Interviewer: What surface of the target does this binder cover?

Designer: The target is a bacterial ester cyclase. The binder, a 76-residue miniprotein, lays two helices across strands bearing both hydrophobic and charged side chains, and reaches a neighbouring helix. All structures and effects on binding here are computed, not measured.

Interviewer: The target sequence is: MLHAFYRDYIDCLNRQDWDQLGRYVAGDVRHNGRLLGLSGYRSMLVKDFEDIPDLLFKIDRLACEPPLIAARLKFDCSPKGSFLGLAINGRRISFAENVFYEVTNGKIADVFSVIDKTAIEDQIGK

The starting binder is: HDYAKSKQSEEELKQEIAQISSVLSMVKKVYAAAKKSKKSSKENKDELKALIALYKKQLASAKAALRAKEEARKAQ

Computed backbone of the complex, before any changes:
Amino acid sequence: MLHAFYRDYIDCLNRQDWDQLGRYVAGDVRHNGRLLGLSGYRSMLVKDFEDIPDLLFKIDRLACEPPLIAARLKFDCSPKGSFLGLAINGRRISFAENVFYEVTNGKIADVFSVIDKTAIEDQIGK
Amino acid sequence: HDYAKSKQSEEELKQEIAQISSVLSMVKKVYAAAKKSKKSSKENKDELKALIALYKKQLASAKAALRAKEEARKAQ
Repeated sequence: MLHAFYRDYIDCLNRQDWDQLGRYVAGDVRHNGRLLGLSGYRSMLVKDFEDIPDLLFKIDRLACEPPLIAARLKFDCSPKGSFLGLAINGRRISFAENVFYEVTNGKIADVFSVIDKTAIEDQIGK
Repeated sequence: HDYAKSKQSEEELKQEIAQISSVLSMVKKVYAAAKKSKKSSKENKDELKALIALYKKQLASAKAALRAKEEARKAQ
């Protein structure tokens, strides 16, 4: 149940199908403690794809224990300029995002996300 | 590896550590619930164990980076 739901949600993100996002994300969604709401959550994702045109969410690991989802997402992409305060400038980087979700009334209502910024920093050197 | 040369500030590292610790705590609770659940698959439990291991590794790396930054500052 939640495995299929989450894979459909990720597919929706990768299609950039923002009109369908509300099928998966609650109107009052929180992200890392902030009440973004659906429109704020959509705006964050739109900006991510603007900053990283080749962004693709790949599920590396997935565990679902209703109402909870735990995932590790993998990325291999080339941010145009700055990403997480780091000057990437089109260089290709690989990194992971560790993310935990709480589902309420059949939709993602709370998201706790951490990107491995140190791994990115190591790749760009200096 | 020279963690003291990281571009992340001490404050950014502290925030990262807090975020990783929070996610790790949540996944550990999910794993404990999965171990008690008759409906949780072996595959799902194995995935949770793998996630916990990866989060612990990330936490250790961030903590090491913070300690290196603190030592560099104190040596001034």

The first trial changes binder Val30 to Met and Ser61 to His. How would you classify it?

Designer: Strongly affinity-enhancing, by prediction. Met30 keeps valine's contacts with target Glu65, Leu68 and Phe100 and adds Ala63, Cys64, Ile69 and Ala70. Where serine only grazes target Thr118, His61 rests against it and hydrogen-bonds to Asp122. Either substitution could be responsible, and both enter the current lead.

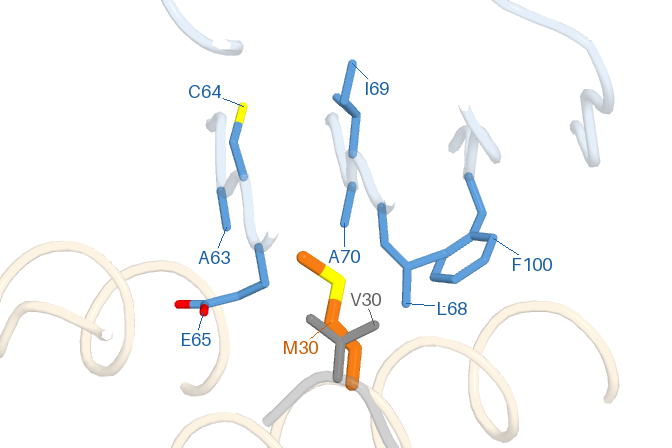
Val30 to Met, with the old side chain gray, the new one orange, and target residues including Ala63, Glu65, Leu68 and Phe100 blue. These views use one predicted model apiece and draw its polar contacts as dashes; the text follows the consensus of the predictions, so the two can differ.

Interviewer: How would Met30 to Ile with Ala34 to Ser change engagement?

Designer: It greatly weakens predicted engagement. Ile30 retreats to the contacts valine made, and Ser34 loses most of alanine's contact with target Glu65. Neither is kept.

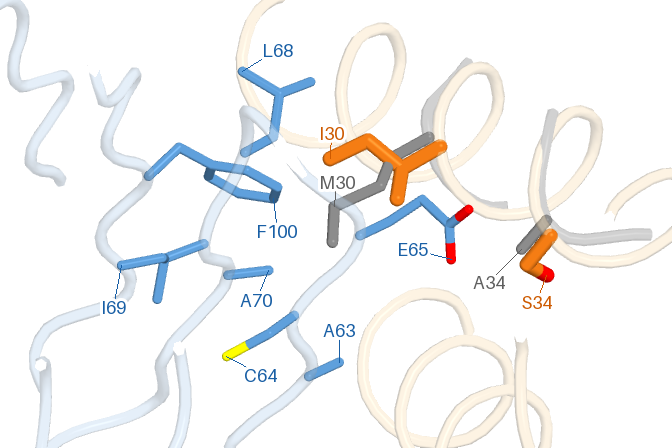
Met30 to Ile and Ala34 to Ser, with target Ala63, Glu65, Leu68 and Phe100.

Interviewer: Does Met26 to Trp with Ala50 to Trp impair binding?

Designer: Yes, predicted binding is impaired, so the lead stands. Trp26 adds target Leu68 to methionine's Phe100 and Phe112, while Trp50 stays against target Arg61. But the binder shifts, perhaps to accommodate the rings, and its Ile20 leaves target Val114.

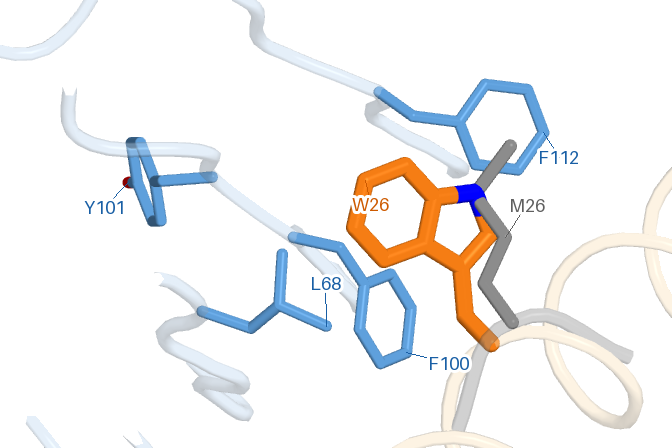
Met26 to Trp, with target Leu68, Phe100, Tyr101 and Phe112.

Interviewer: How do you classify Gln19 to Val?

Designer: As sharply reducing predicted affinity, so it is dropped. Both side chains touch target Val114, but binder Glu16 loses its hydrogen bonds to the backbone of target Lys117 and Thr118. The contacts offer no firm explanation.

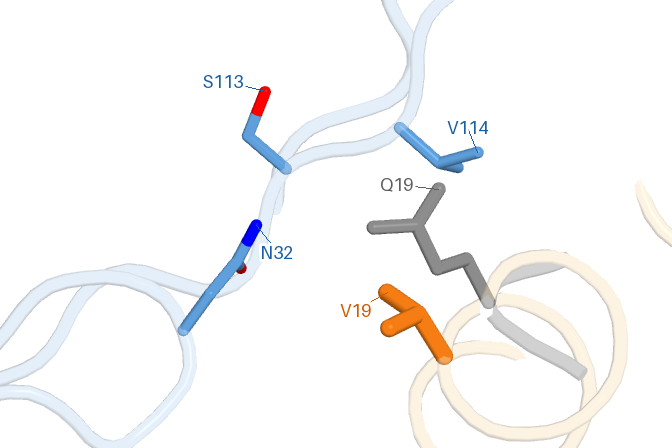
Gln19 to Val, with target Asn32, Ser113 and Val114.

Interviewer: What does Glu16 to His do to engagement?

Designer: It strengthens modelled engagement and joins the lead. Glutamate hydrogen-bonds to target Lys117 and Thr118, but sits near the negative Asp116. Histidine merely brushes target Val114 and Ile115, so relief from repulsion plausibly outweighs the lost bonds.

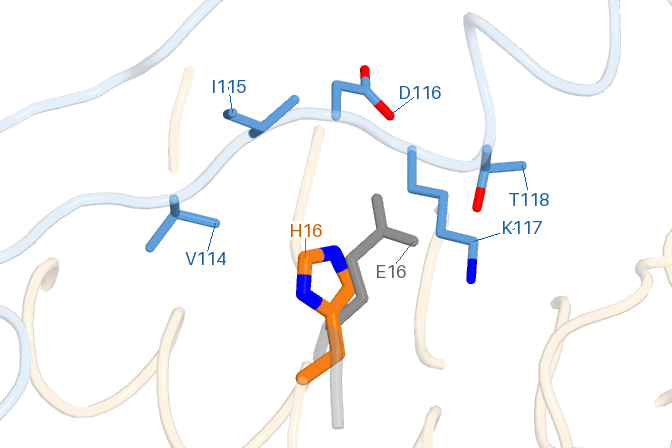
Glu16 to His, with target Val114 through Thr118.

Interviewer: Does Gln8 to Phe hurt binding?

Designer: No, it improves predicted binding and is carried forward. In the binder's opening loop, glutamine touches target Lys117 and hydrogen-bonds to Thr118. Phenylalanine lies against both, plus Leu86 and Glu121, probably burying more nonpolar surface. Even charged side chains offer carbon stems for a ring to cover.

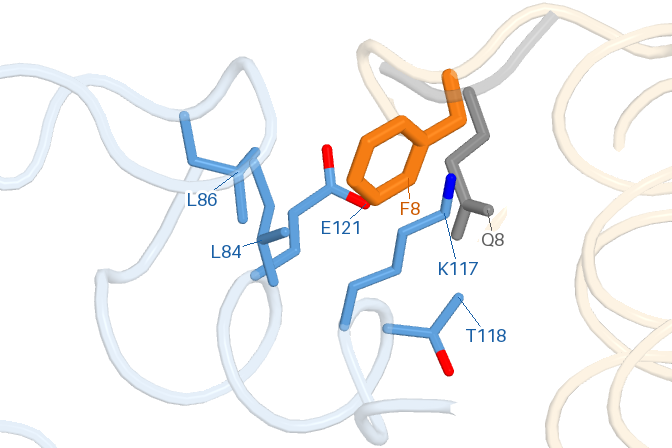
Gln8 to Phe, with target Leu86, Lys117, Thr118 and Glu121.

Interviewer: Where does Glu47 to Gln fall?

Designer: About neutral in predicted affinity, so the lead keeps glutamate. A salt bridge with target Arg61 gives way to a hydrogen bond with the Leu62 backbone, apparently an even trade.

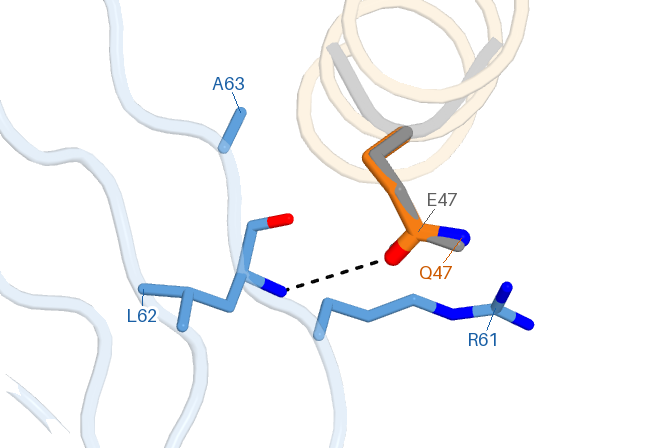
Glu47 to Gln, with target Arg61, Leu62 and Ala63.

Interviewer: How would Met26 to Leu with Leu54 to Tyr affect engagement?

Designer: Computed engagement is much weaker, and both are discarded. Leu26 holds target Phe100 but loses Phe112. Tyr54 retains target Arg72, adds Ala96 and Asn98, and hydrogen-bonds to Asp116. Binder Ile20 and Met30 also lose contacts, so local gains need not help the whole interface.

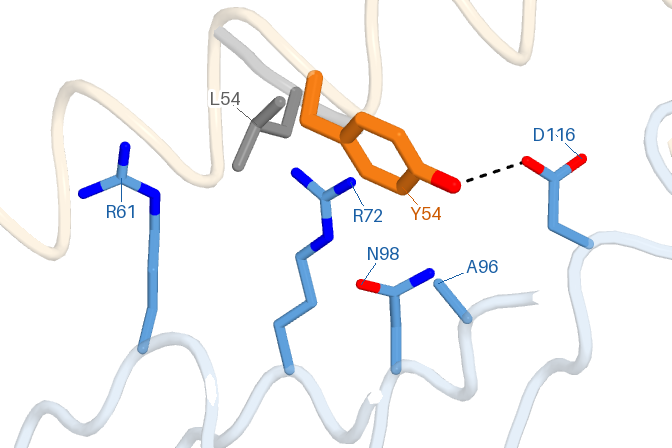
Leu54 to Tyr, with target Arg72, Ala96, Asn98 and Asp116.

Interviewer: Is binding impaired by Asn44 to Leu with Glu47 to Met?

Designer: Yes, severely in the prediction, so neither stays. Leu44 cannot make asparagine's hydrogen bonds to target Glu65 and the Cys64 backbone. Met47 gives up the salt bridge to target Arg61, lying against it and Ala70 through Arg72, and the binder docks differently.

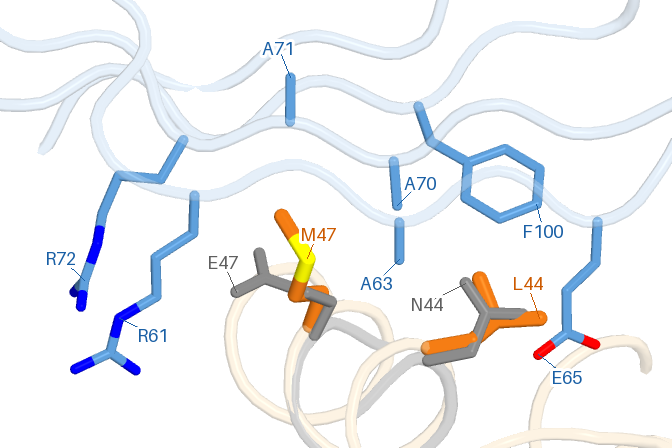
Asn44 to Leu and Glu47 to Met, with the old binder overlaid on the new pose beside target Arg61, Glu65 and Arg72.

Interviewer: How would you class Met30 to Ala with Tyr55 to Ile?

Designer: Roughly neutral for predicted affinity, leaving the lead unchanged. Ala30 loses most of methionine's contacts, while Ile55, like tyrosine, meets target Asn98. New contacts from binder Val23 and Val27 may compensate. In this pairing, at least, methionine is dispensable.

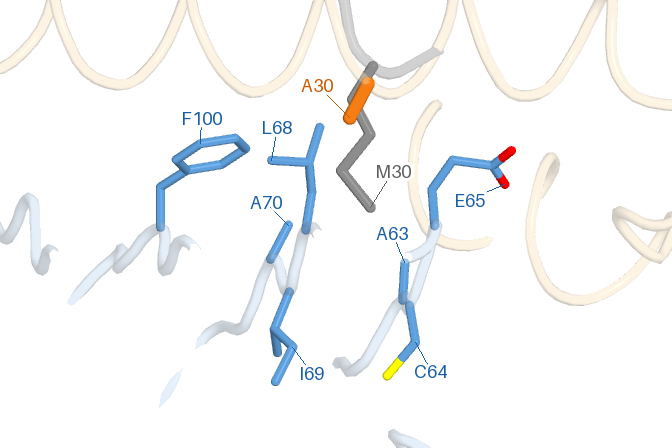
Met30 to Ala, with target Ala63, Glu65, Leu68 and Phe100.

Interviewer: How does engagement respond to Ile20 to Trp?

Designer: It is predicted to weaken greatly, so isoleucine stays. Isoleucine sits against target Val114, whereas tryptophan hardly reaches Asn98. The binder shifts and its opening loop loses hydrogen bonds to target Glu121, suggesting the ring is too bulky.

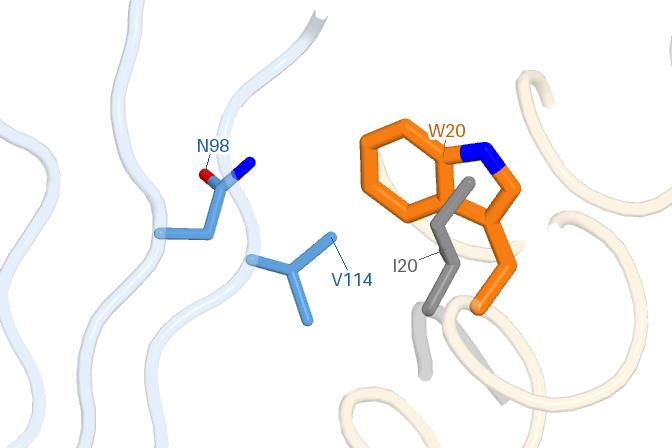
Ile20 to Trp, with target Asn98 and Val114.

Interviewer: Does Ala64 to Glu with Ala65 to Val impair binding?

Designer: No, predicted binding improves, and both join the current lead. Neither alanine has a lasting target contact, nor does Glu64, but Val65 reaches target Thr118 from the second helix. That contact may help, though the substitutions are not tested separately.

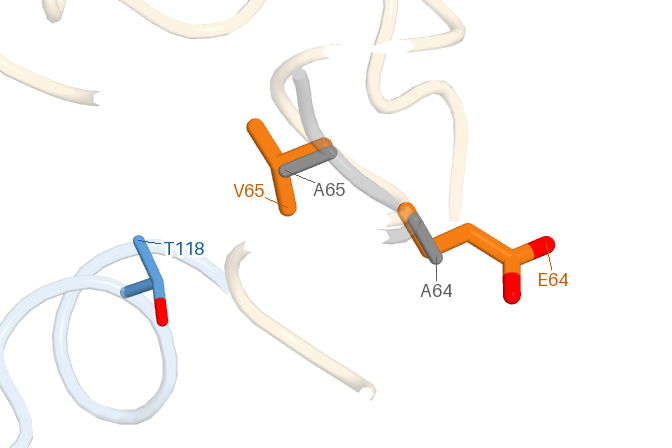
Ala64 to Glu and Ala65 to Val, with target Thr118.

Interviewer: Which class does His16 to Lys belong in?

Designer: Strongly affinity-reducing, as modelled, so histidine remains. Both touch target Lys117, but lysine brings a like charge close to it. With target Asp116 also nearby, a largely uncharged histidine seems to suit this spot better than glutamate or lysine.

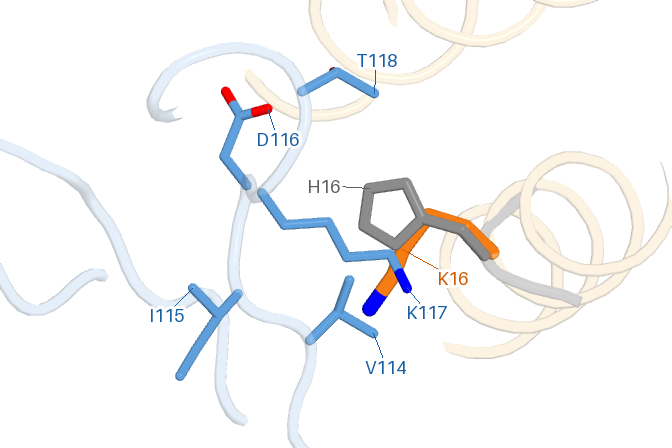
His16 to Lys, with target Val114 through Thr118.

Interviewer: How would Ala50 to Asp alter engagement?

Designer: It leaves predicted engagement about the same and is not adopted. Simple contact with target Arg61 becomes a salt bridge, but binder Glu47 loses its hydrogen bond to the target's Leu62 backbone, possibly cancelling the gain.

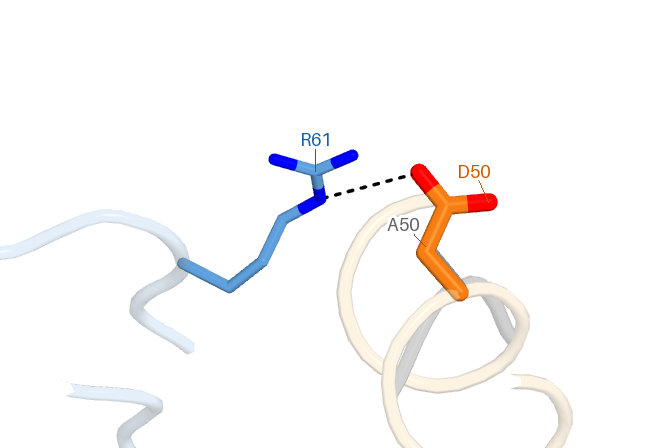
Ala50 to Asp, with target Arg61.

Interviewer: Does binding suffer from Tyr3 to Phe with Glu12 to Ile?

Designer: No, binding is expected to stay intact, and the lead stands. Before and after, binder position 3 only skims target Asp122, and position 12 only skims target Lys117.

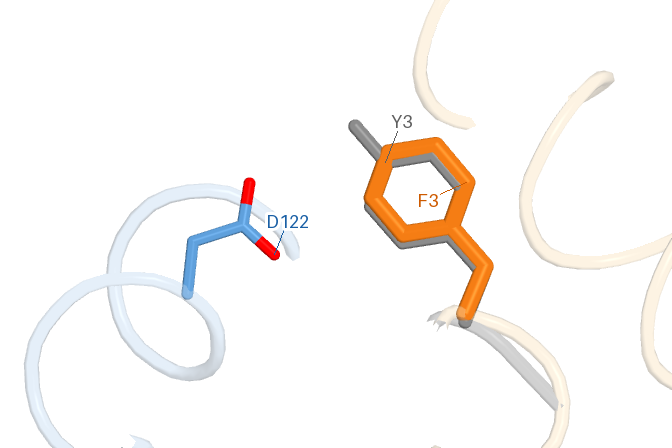
Tyr3 to Phe, with target Asp122.

Interviewer: How do you classify Leu51 to Trp?

Designer: As a large loss of predicted affinity, so leucine stays. Leucine fits against target Arg61, Ala70 and Arg72. Tryptophan adds Ala71 and a hydrogen bond to Asn98, but binder Ile20 and Glu47 lose target Val114 and Leu62 respectively. Its bulk probably disturbs the wider fit.

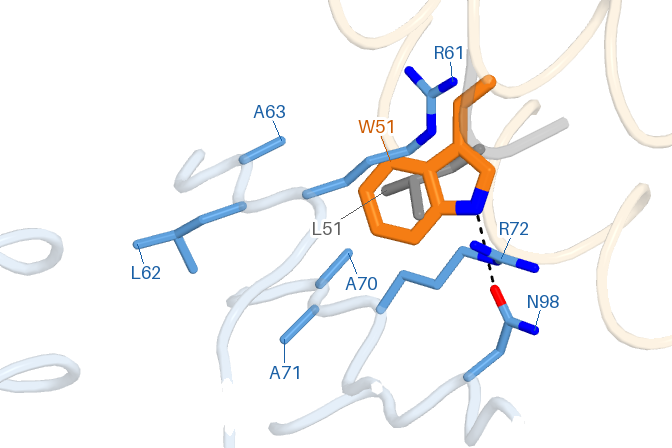
Leu51 to Trp, with target Arg61, Ala70, Arg72 and Asn98.

Interviewer: What would Lys7 to Tyr do to engagement?

Designer: Modelled engagement is essentially unchanged, and lysine is retained. Tyrosine adds contact with target Leu86, while the hydrogen bond to target Glu121 comes from the binder's backbone and survives the swap.

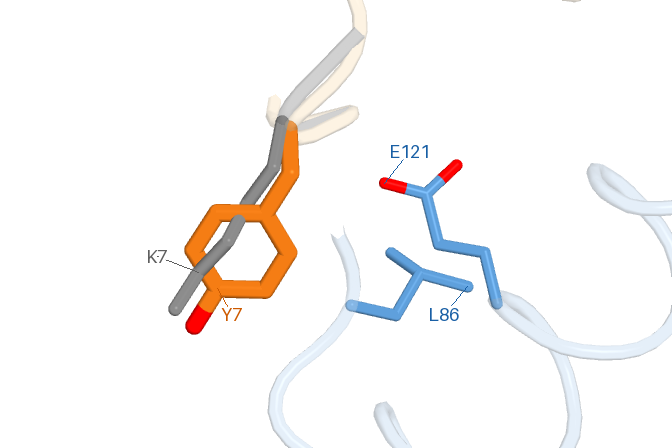
Lys7 to Tyr, with target Leu86 and Glu121.

Interviewer: Does Tyr3 to Phe alone impair binding?

Designer: No, predicted binding is about the same, and the lead stands. Its faint contact moves from target Asp122 to Ala87 and Asn89. The binder loop trades hydrogen bonds to target Glu121 for one to the Ala87 backbone, suggesting it can settle in more than one way.

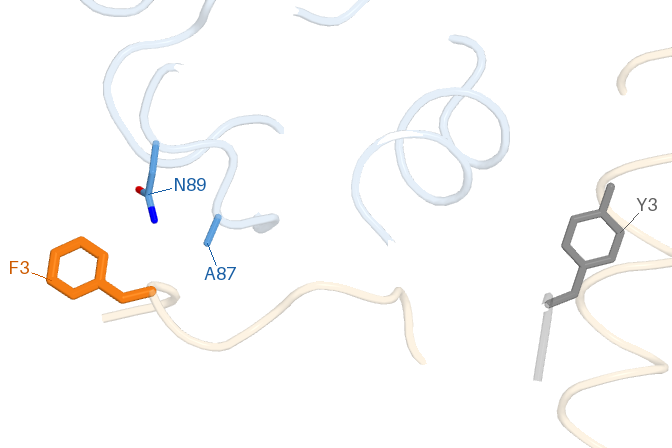
Tyr3 to Phe, with the old binder overlaid on the new pose beside target Ala87 and Asn89.

Interviewer: Which design is best overall?

Designer: The one carrying Gln8 to Phe, Glu16 to His, Val30 to Met, Ser61 to His, Ala64 to Glu and Ala65 to Val. Its predicted binding is far better than the starting binder's, and its interface is confidently modelled.

Its sequence is: HDYAKSKFSEEELKQHIAQISSVLSMVKKMYAAAKKSKKSSKENKDELKALIALYKKQLAHAKEVLRAKEEARKAQ

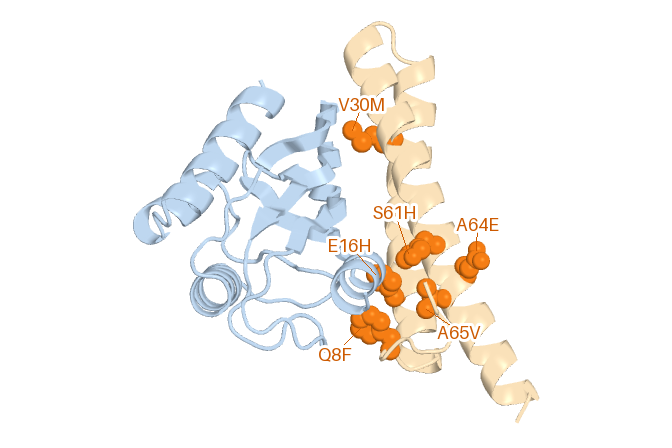
The final complex, with the target pale blue, the binder pale orange and side chains that differ from the start as orange spheres.

Interviewer: What does this target want from a binder?

Designer: Along the strands, the predictions favor medium-sized hydrophobic side chains: binder Ile20 on target Val114, Met26 on target Phe100 and Phe112, and Leu51 by target Ala70. Binder Met30 makes broad contact, though alanine is tolerated alongside Ile55. They also favor Gln19 over valine, and polar binder residues at 44 and 47 facing the target's Arg61 to Glu65 strand, with glutamate or glutamine serving at 47.

Around the target helix bearing Lys117 and Thr118, they favor an aromatic ring at binder position 8 and histidine rather than either charge at 16. Binder His61 and Val65 also cover that helix, although each arrives with another substitution.

They argue against tryptophan at binder positions 20 and 51, like charges beside target Asp116 or Lys117, and new contacts bought at the expense of the existing fit.